The target is VapC, a ribonuclease from Pseudomonadota, shown here as a sequence that may be only one domain of the protein. VapC proteins are best known as the toxin halves of bacterial toxin–antitoxin pairs.

Target sequence: MVSGYLLDTNMLIAAIKGRSPVREKLETVDASQLLVSPIVLGELLTGVEKSQRRSSNRKRLLDVLTGLRMVDLQPEVAVLYGQVRAALESAGTPIGANDLWIAAHALSLEAVVVTDNEREFCRVSGLNVENWLV

The site combines helices, a short strand and the loops between them. Greasy side chains, among them L12, A15, I16, L26, L41, L62 and L65, lie close to a strongly basic group, R54, R58, K59 and R69. E27, D30, D63 and D72 add some acidic character, and the stretch from T66 to M70 offers backbone groups for hydrogen bonding.

The binder is a nanobody, a single antibody domain that makes most of its contacts through three loops, CDR1, CDR2 and CDR3. Residues in both chains are numbered sequentially along the sequences shown, not by an antibody scheme.

Starting nanobody: QVQLVESGGGLVQAGGSLRLSCAASGYTDDIASVGWFRQAPGKEREGVAAMQLETDFTLYADSVKGRFTISRDKGKNTVYLQMDSLKPEDTATYYCAAFPKHRSYYGKLQWGQGTQVTVSS

The two are predicted to dock like this:
Amino acid sequence: MVSGYLLDTNMLIAAIKGRSPVREKLETVDASQLLVSPIVLGELLTGVEKSQRRSSNRKRLLDVLTGLRMVDLQPEVAVLYGQVRAALESAGTPIGANDLWIAAHALSLEAVVVTDNEREFCRVSGLNVENWLV
Amino acid sequence: QVQLVESGGGLVQAGGSLRLSCAASGYTDDIASVGWFRQAPGKEREGVAAMQLETDFTLYADSVKGRFTISRDKGKNTVYLQMDSLKPEDTATYYCAAFPKHRSYYGKLQWGQGTQVTVSS
Repeated sequence: MVSGYLLDTNMLIAAIKGRSPVREKLETVDASQLLVSPIVLGELLTGVEKSQRRSSNRKRLLDVLTGLRMVDLQPEVAVLYGQVRAALESAGTPIGANDLWIAAHALSLEAVVVTDNEREFCRVSGLNVENWLV
Repeated sequence: QVQLVESGGGLVQAGGSLRLSCAASGYTDDIASVGWFRQAPGKEREGVAAMQLETDFTLYADSVKGRFTISRDKGKNTVYLQMDSLKPEDTATYYCAAFPKHRSYYGKLQWGQGTQVTVSS
């Protein structure tokens, strides 16, 4: 039983735009299974703040988030972050800082990370990874 | 099926307050989130505030942040929009909408019929 799908920023953008094959996959998944980390929201809001159409893009983000399930970062995510980061650094295979938080968050939720950056996320032991752009 | 009924609209002077209600009936346990939207004559409908019911996470449009507050009463299956410091530009028909848990991401929202808010100067 899959607890949910934690979409990274690129995947969520593709979903918003309705791009295939993400679109077709999302038509088969209950919206309650689609999870958004505060890390991903922070990345989206960064794009809004940098936009020449800041107010308009914020309204669009509000519309999108009405249909998504935001999940909080609980303290145990930090514990998993430390464990994952230490293992990756010891192996000489670090990943990006935000991706590390997303991975730890997904582990804490027993969720599948949905990303097109499989190479980095698959380095995380015990993490289930899917790519809905292929 | 979920049915939504808005109430609480009316005529108010600038600087005044109104509290809108969105009462839900039917299978309300299947609702993931509720949003408030508004549409002024000749303008596109725009999102105003949203709340995820599981976590109580909220987000607001810049134009209403600090003045409007979305809240809910779990016991009455009702979501509210408290509107303070109202301005003439807040004049619009206000709608609530619900996002069902068991629809696809692209599935249509369930909409109420709307309630008119008019703010006079």

Every structure and every binding outcome described here was computed; none was measured. Each trial altered the best design so far, and its edits were kept only if the prediction improved.

Trial 1 made the edit H102->G in CDR3. H102 hydrogen-bonded to the target's D30, an acidic loop residue. Predicted affinity fell, and the edit was dropped. The model gave no dependable placement for the variant, so its new contacts can't be read. Glycine has no side chain with which to replace the histidine's hydrogen bond, which may explain the loss.

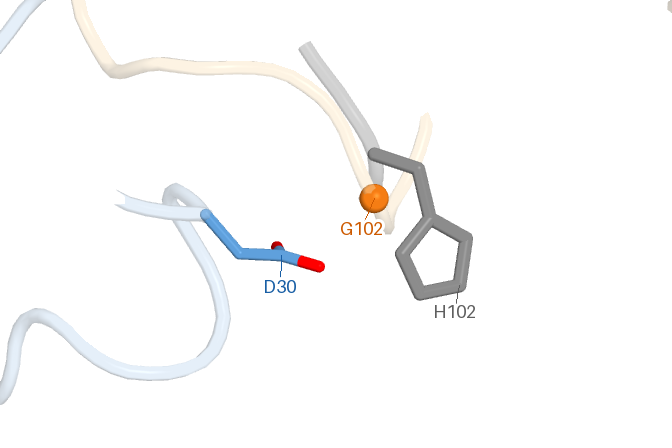
Close-up of H102->G near the target's D30, with the old side chain in gray, the new one in orange and the target's residues in blue. Only one of the repeated predictions is pictured each time, with dashes for its possible hydrogen bonds; the discussion ignores those that don't recur across predictions.

Trial 2 combined A50->L in CDR2 with F99->V in CDR3. A50 rested against the target's T66, while F99 packed against A31 and G67. The pair came out behind in the prediction, leaving the best design so far unchanged. With no trustworthy pose, the contacts don't explain the result, and the two edits can't be told apart.

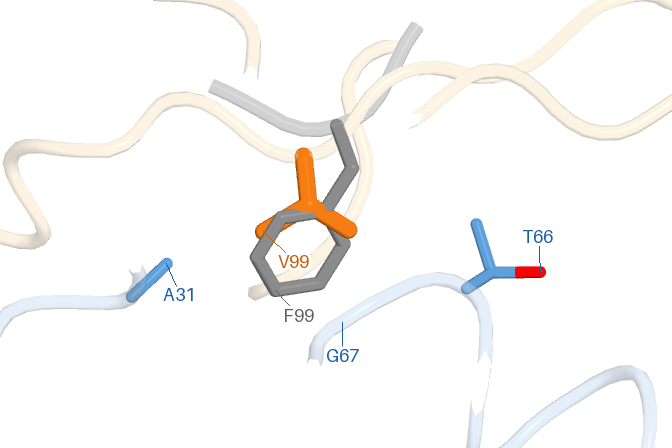
Close-up of F99->V, with A31, T66 and G67 of the target.

Trial 3 tested S33->E in CDR1. The S33 side chain hydrogen-bonded to the backbone of the target's T66 and also packed against that residue. The edit was expected to reduce affinity by a large margin and was not kept. The pose was too uncertain to show what E33 would touch. Glutamate is larger than serine and charged, so it may not fit where a small hydroxyl had been.

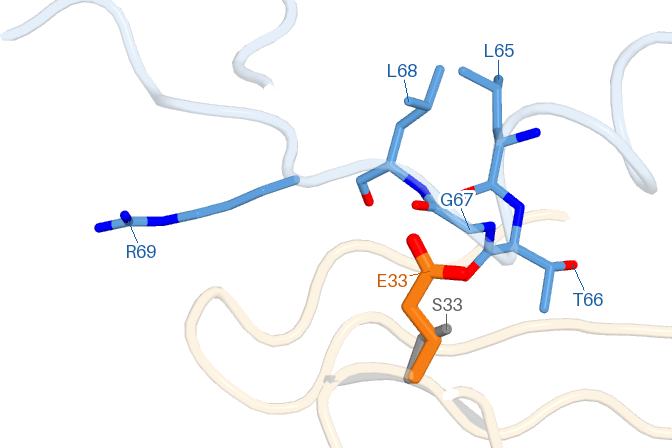
S33->E laid onto the earlier design's pose, with L65, T66, G67, L68 and R69 of the target.

Trial 4 paired S33->I with F99->Y. The best design so far still had S33 bonded to the backbone of T66 and F99 against A31 and G67. The double variant was predicted to bind much more weakly, and neither edit was carried forward. Again there was no reliable pose. Isoleucine is bulkier than serine and its side chain can't hydrogen-bond, a plausible part of the problem, though this trial alone doesn't separate it from the change at 99.

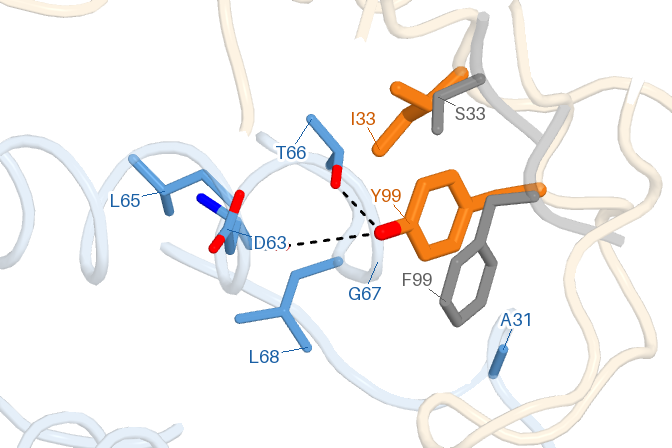
Close-up of S33->I plus F99->Y, with A31, D63, L65, T66, G67 and L68 of the target.

Trial 5 made the edit Q52->M in CDR2. The Q52 side chain hydrogen-bonded to the backbone of the target's L68 and M70, and it packed on M70 as well. Predicted binding was greatly reduced, so Q52 stayed. The new contacts could not be modelled with confidence. Methionine is similar in length but lacks the amide, so the lost hydrogen bonds are the likely cost.

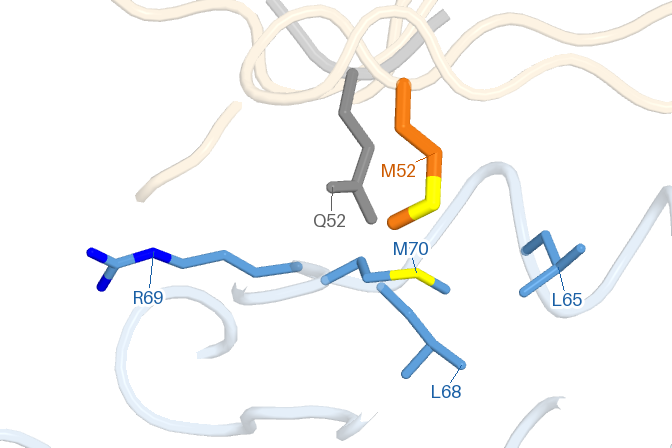
Close-up of Q52->M, with L65, L68, R69 and M70 of the target.

Trial 6 replaced another CDR2 residue, E54->L. E54 formed a salt bridge with the target's R69. Predicted affinity fell sharply, and the edit was rejected. No firm pose emerged for L54, but leucine carries no charge to pair with the arginine, which probably accounts for much of the drop.

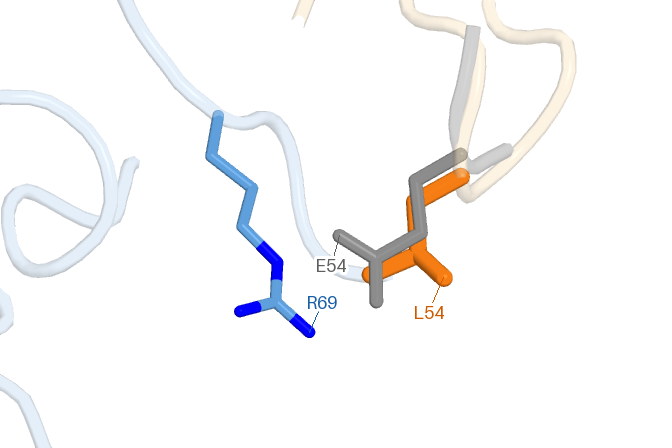
Close-up of E54->L beside the target's R69.

Trial 7 tried G35->S in CDR1. G35 made only marginal contact with the target's T66. The variant came out behind in the prediction, and glycine was retained. Its pose was not dependable. Serine is the larger residue, and even that small addition may be unwelcome in a tight spot.

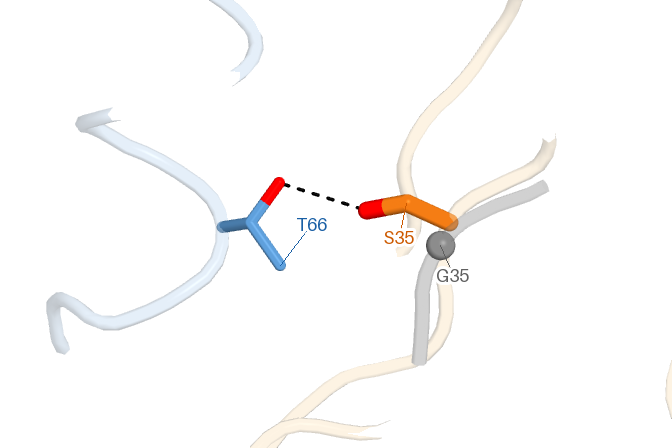
Close-up of G35->S beside the target's T66.

Trial 8 made the edit T55->V in CDR2. T55 had only slight contact with the target's M70. Predicted binding was improved, and V55 became part of the best design so far. V55 packed against M70, V71 and D72, and the model also showed A32 and E54 packing on R69 and F99 reaching L68. Swapping a hydroxyl for a methyl probably suits the greasy side of this strand edge better.

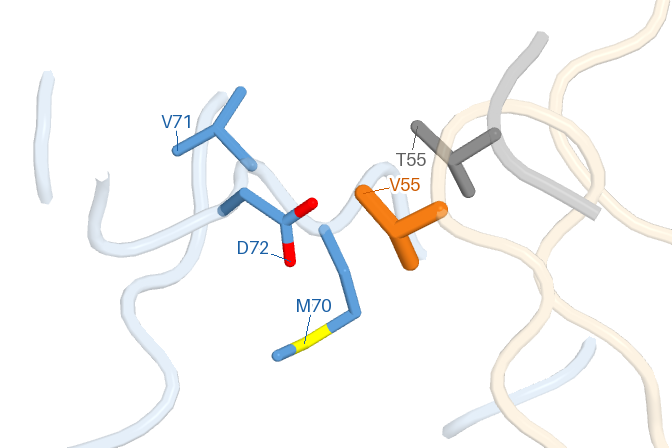
Close-up of T55->V, with M70, V71 and D72 of the target.

Trial 9 cut back two CDR3 side chains at once, F99->A plus K101->A. F99 now packed on A31, G67 and L68 of the target. K101 made backbone hydrogen bonds with A31 and S32 and packed on S32, although its positive charge sat near that of R69. The double variant was predicted to bind more weakly, so both original residues remained. A99 kept only its contact with G67, while A101 held its backbone bond and packing at S32 but not the bond to A31. Lost hydrophobic surface at 99 is a reasonable suspect, but the trial does not isolate it.

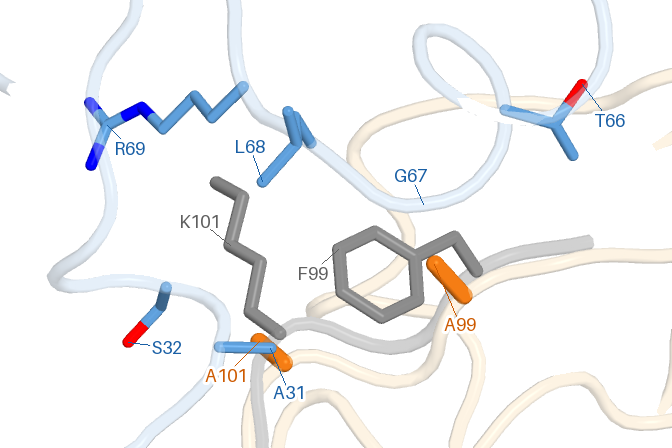
Close-up of F99->A plus K101->A, with A31, S32, T66, G67, L68 and R69 of the target.

Trial 10 joined A32->F in CDR1 to S104->G in CDR3. A32 packed lightly on the target's R69, and S104 packed on E27. The pair was expected to enhance affinity, and both edits were carried forward. F32 covered S32 as well as R69, and G104 formed a backbone hydrogen bond with A31. K101 lost its backbone bond to S32 in the same model. The larger aromatic surface at 32 may have helped, but the share owed to each edit is unknown.

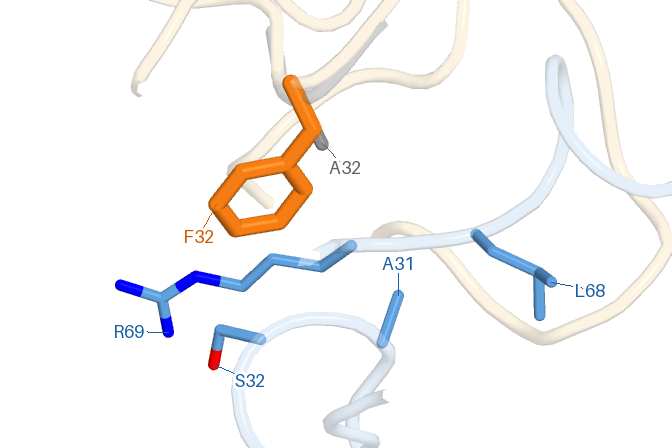
Close-up of A32->F, with A31, S32, L68 and R69 of the target.

Trial 11 tested F99->Y by itself. F99 packed on A31, G67 and L68 of the target. Predicted binding was essentially unchanged, so the best design so far stayed as it was. Y99 touched the same three residues, which fits the flat result: the added hydroxyl seemed neither to help nor to hurt.

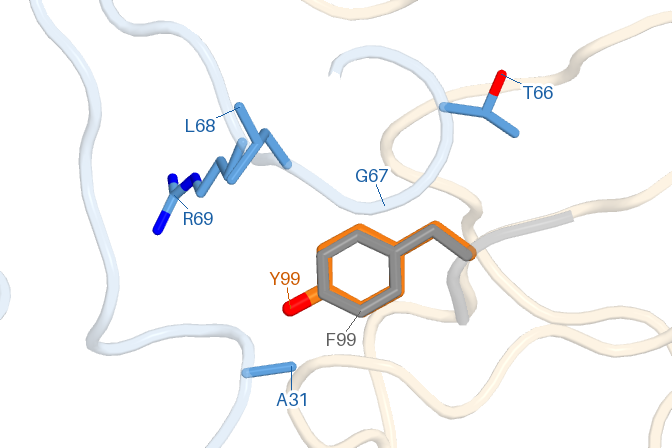
Close-up of F99->Y, with A31, T66, G67, L68 and R69 of the target.

Trial 12 made a different change at that position, F99->I, starting from the same contacts with A31, G67 and L68. The prediction again showed no meaningful difference, and phenylalanine was kept. I99 still packed on A31 and G67 but no longer on L68, and Q52 lost its packing on L65. A branched aliphatic side chain apparently supplied enough hydrophobic surface to hold level.

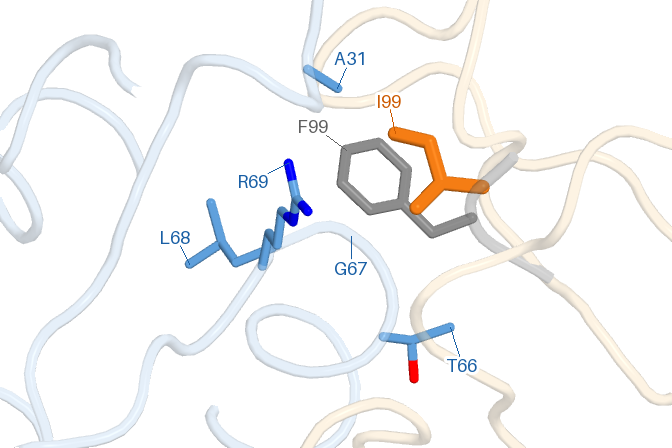
Close-up of F99->I, with A31, T66, G67, L68 and R69 of the target.

Trial 13 returned to CDR1 with F32->E. F32 packed on S32 and R69 of the target. Predicted affinity dropped by a wide margin, and the edit was discarded. E32 still packed on R69 but not on S32, and the neighboring E54 lost its salt bridge with R69. A second acid near that arginine was evidently no substitute for the aromatic ring, perhaps because it disturbed the existing charge pair.

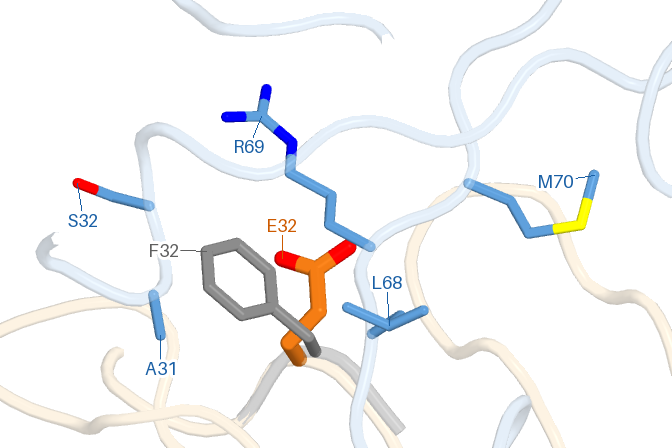
Close-up of F32->E, with A31, S32, L68, R69 and M70 of the target.

Trial 14 made the edit F57->Y in CDR2. F57 packed between the target's L41 and L65. The variant came out behind in the prediction, and F57 was retained. Y57 kept L41 but lost L65. The extra hydroxyl is polar, and it probably sits poorly among leucines.

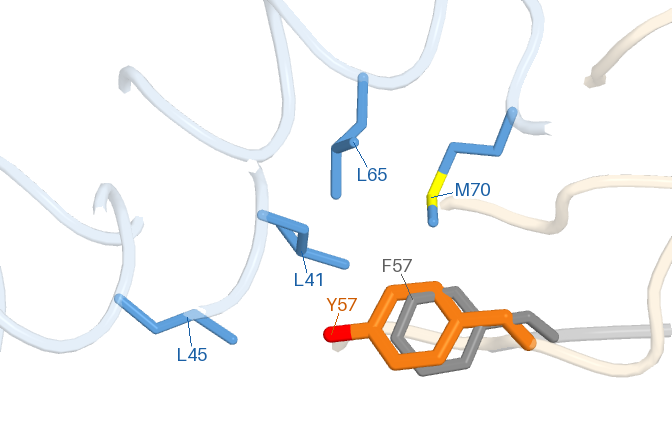
Close-up of F57->Y, with L41, L45, L65 and M70 of the target.

Trial 15 changed L59->R, also in CDR2. L59 packed on R58, L61, L62 and L65 of the target. The edit was predicted to weaken binding severely, and it was not adopted. The pose could not be trusted, but a positive charge placed among leucines and close to the target's own R58 is an unfavorable match on both counts.

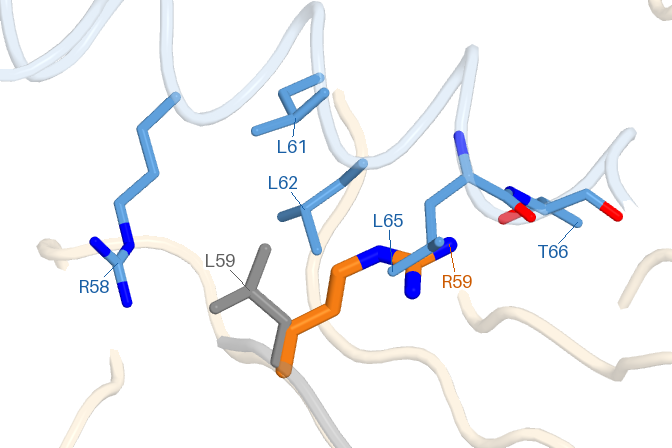
L59->R laid onto the earlier design's pose, with R58, L61, L62, L65 and T66 of the target.

Trial 16 combined F99->L with Y106->F, both in CDR3. F99 packed on A31, G67 and L68, and Y106 on A15, L26 and L68. The pair came out ahead in the prediction, and both edits joined the best design so far. L99 kept all three of its predecessor's contacts, while F106 added L12 and I16. Losing a polar hydroxyl in this greasy pocket may have helped, although the two edits were never tested separately.

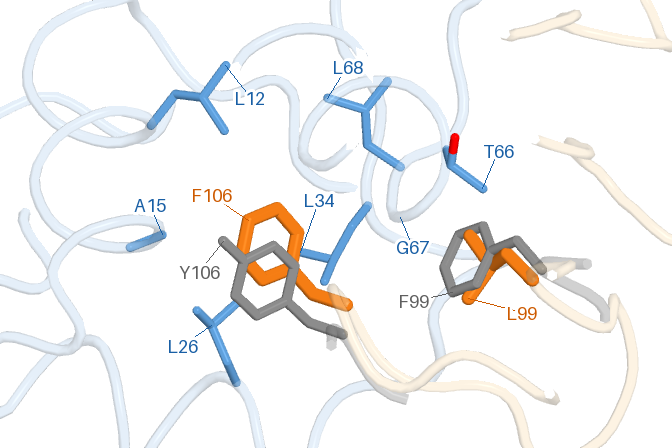
Close-up of F99->L plus Y106->F, with L12, A15, L26, L34, T66, G67 and L68 of the target.

Trial 17 made the edit F106->G. F106 packed on L12, A15, I16, L26 and L68 of the target. Predicted binding was reduced, and F106 stayed. G106 had only a faint contact with E27, and S33 lost its hydrogen bond to the backbone of L68. Removing the ring most likely left the pocket unfilled.

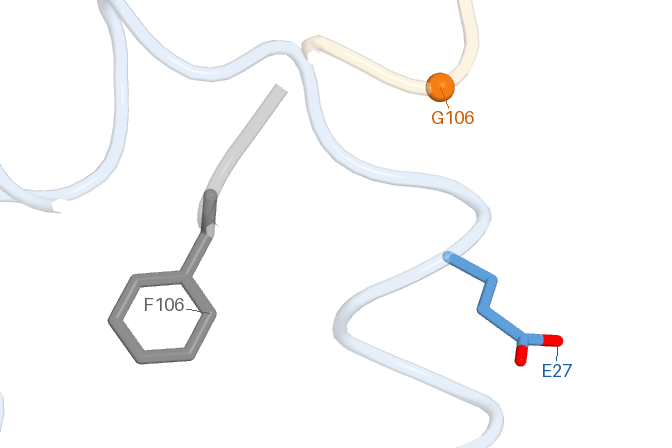
Close-up of F106->G beside the target's E27, with the old binder laid onto the new pose.

The overall best was therefore the design from trial 16, which carries T55->V, A32->F, S104->G, F99->L and Y106->F. It is predicted to bind far more tightly than the starting nanobody.

Final nanobody: QVQLVESGGGLVQAGGSLRLSCAASGYTDDIFSVGWFRQAPGKEREGVAAMQLEVDFTLYADSVKGRFTISRDKGKNTVYLQMDSLKPEDTATYYCAALPKHRGYFGKLQWGQGTQVTVSS

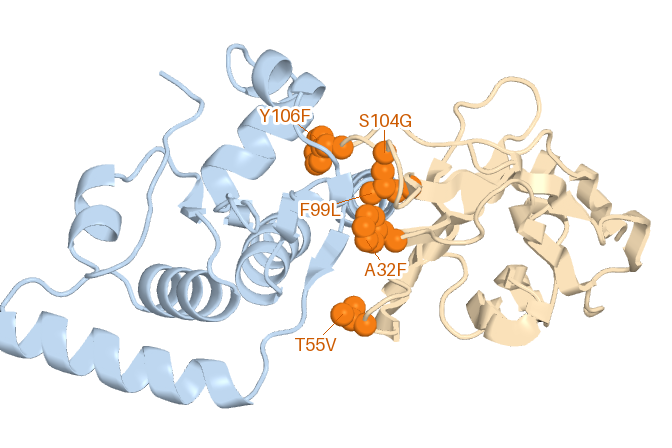
The whole final complex, with the target in pale blue, the binder in pale orange and the side chains that differ from the start as orange spheres.

Taken together, the predictions favor a binder that fills the target's greasy surfaces, pairs with its basic residues and satisfies the backbone between T66 and M70. In CDR3, position 106 needs a large side chain, with phenylalanine filling the pocket around L12, A15, I16 and L26; its advantage over tyrosine was seen only alongside F99->L. Position 99 is more forgiving: phenylalanine, tyrosine and isoleucine came out level, leucine appeared in a winning pair, and alanine and valine appeared only in losing pairs. In CDR2, F57 and L59 should stay purely hydrophobic against the leucines, and valine is preferred to threonine at 55.

Polar positions call for precision. S33 suits a small hydroxyl, with glutamate and isoleucine both faring badly, though isoleucine was tested only alongside another edit. Q52 needs its amide, and E54 needs its negative charge opposite R69. Phenylalanine at 32 covers that same arginine; it clearly beat glutamate there, but its gain over alanine came together with S104->G. G35 is best left without a side chain. H102 was favored over glycine at the start, but its bond to D30 is absent from the final model, so its role there is less certain. E46 and D62 form salt bridges with K59 and with R54 and R58; they were never varied, but keeping them is sensible.

What the predictions advise against is bulk or charge at 33, positive charge among the leucines near R58, loss of the acid facing R69, and an empty pocket at 106.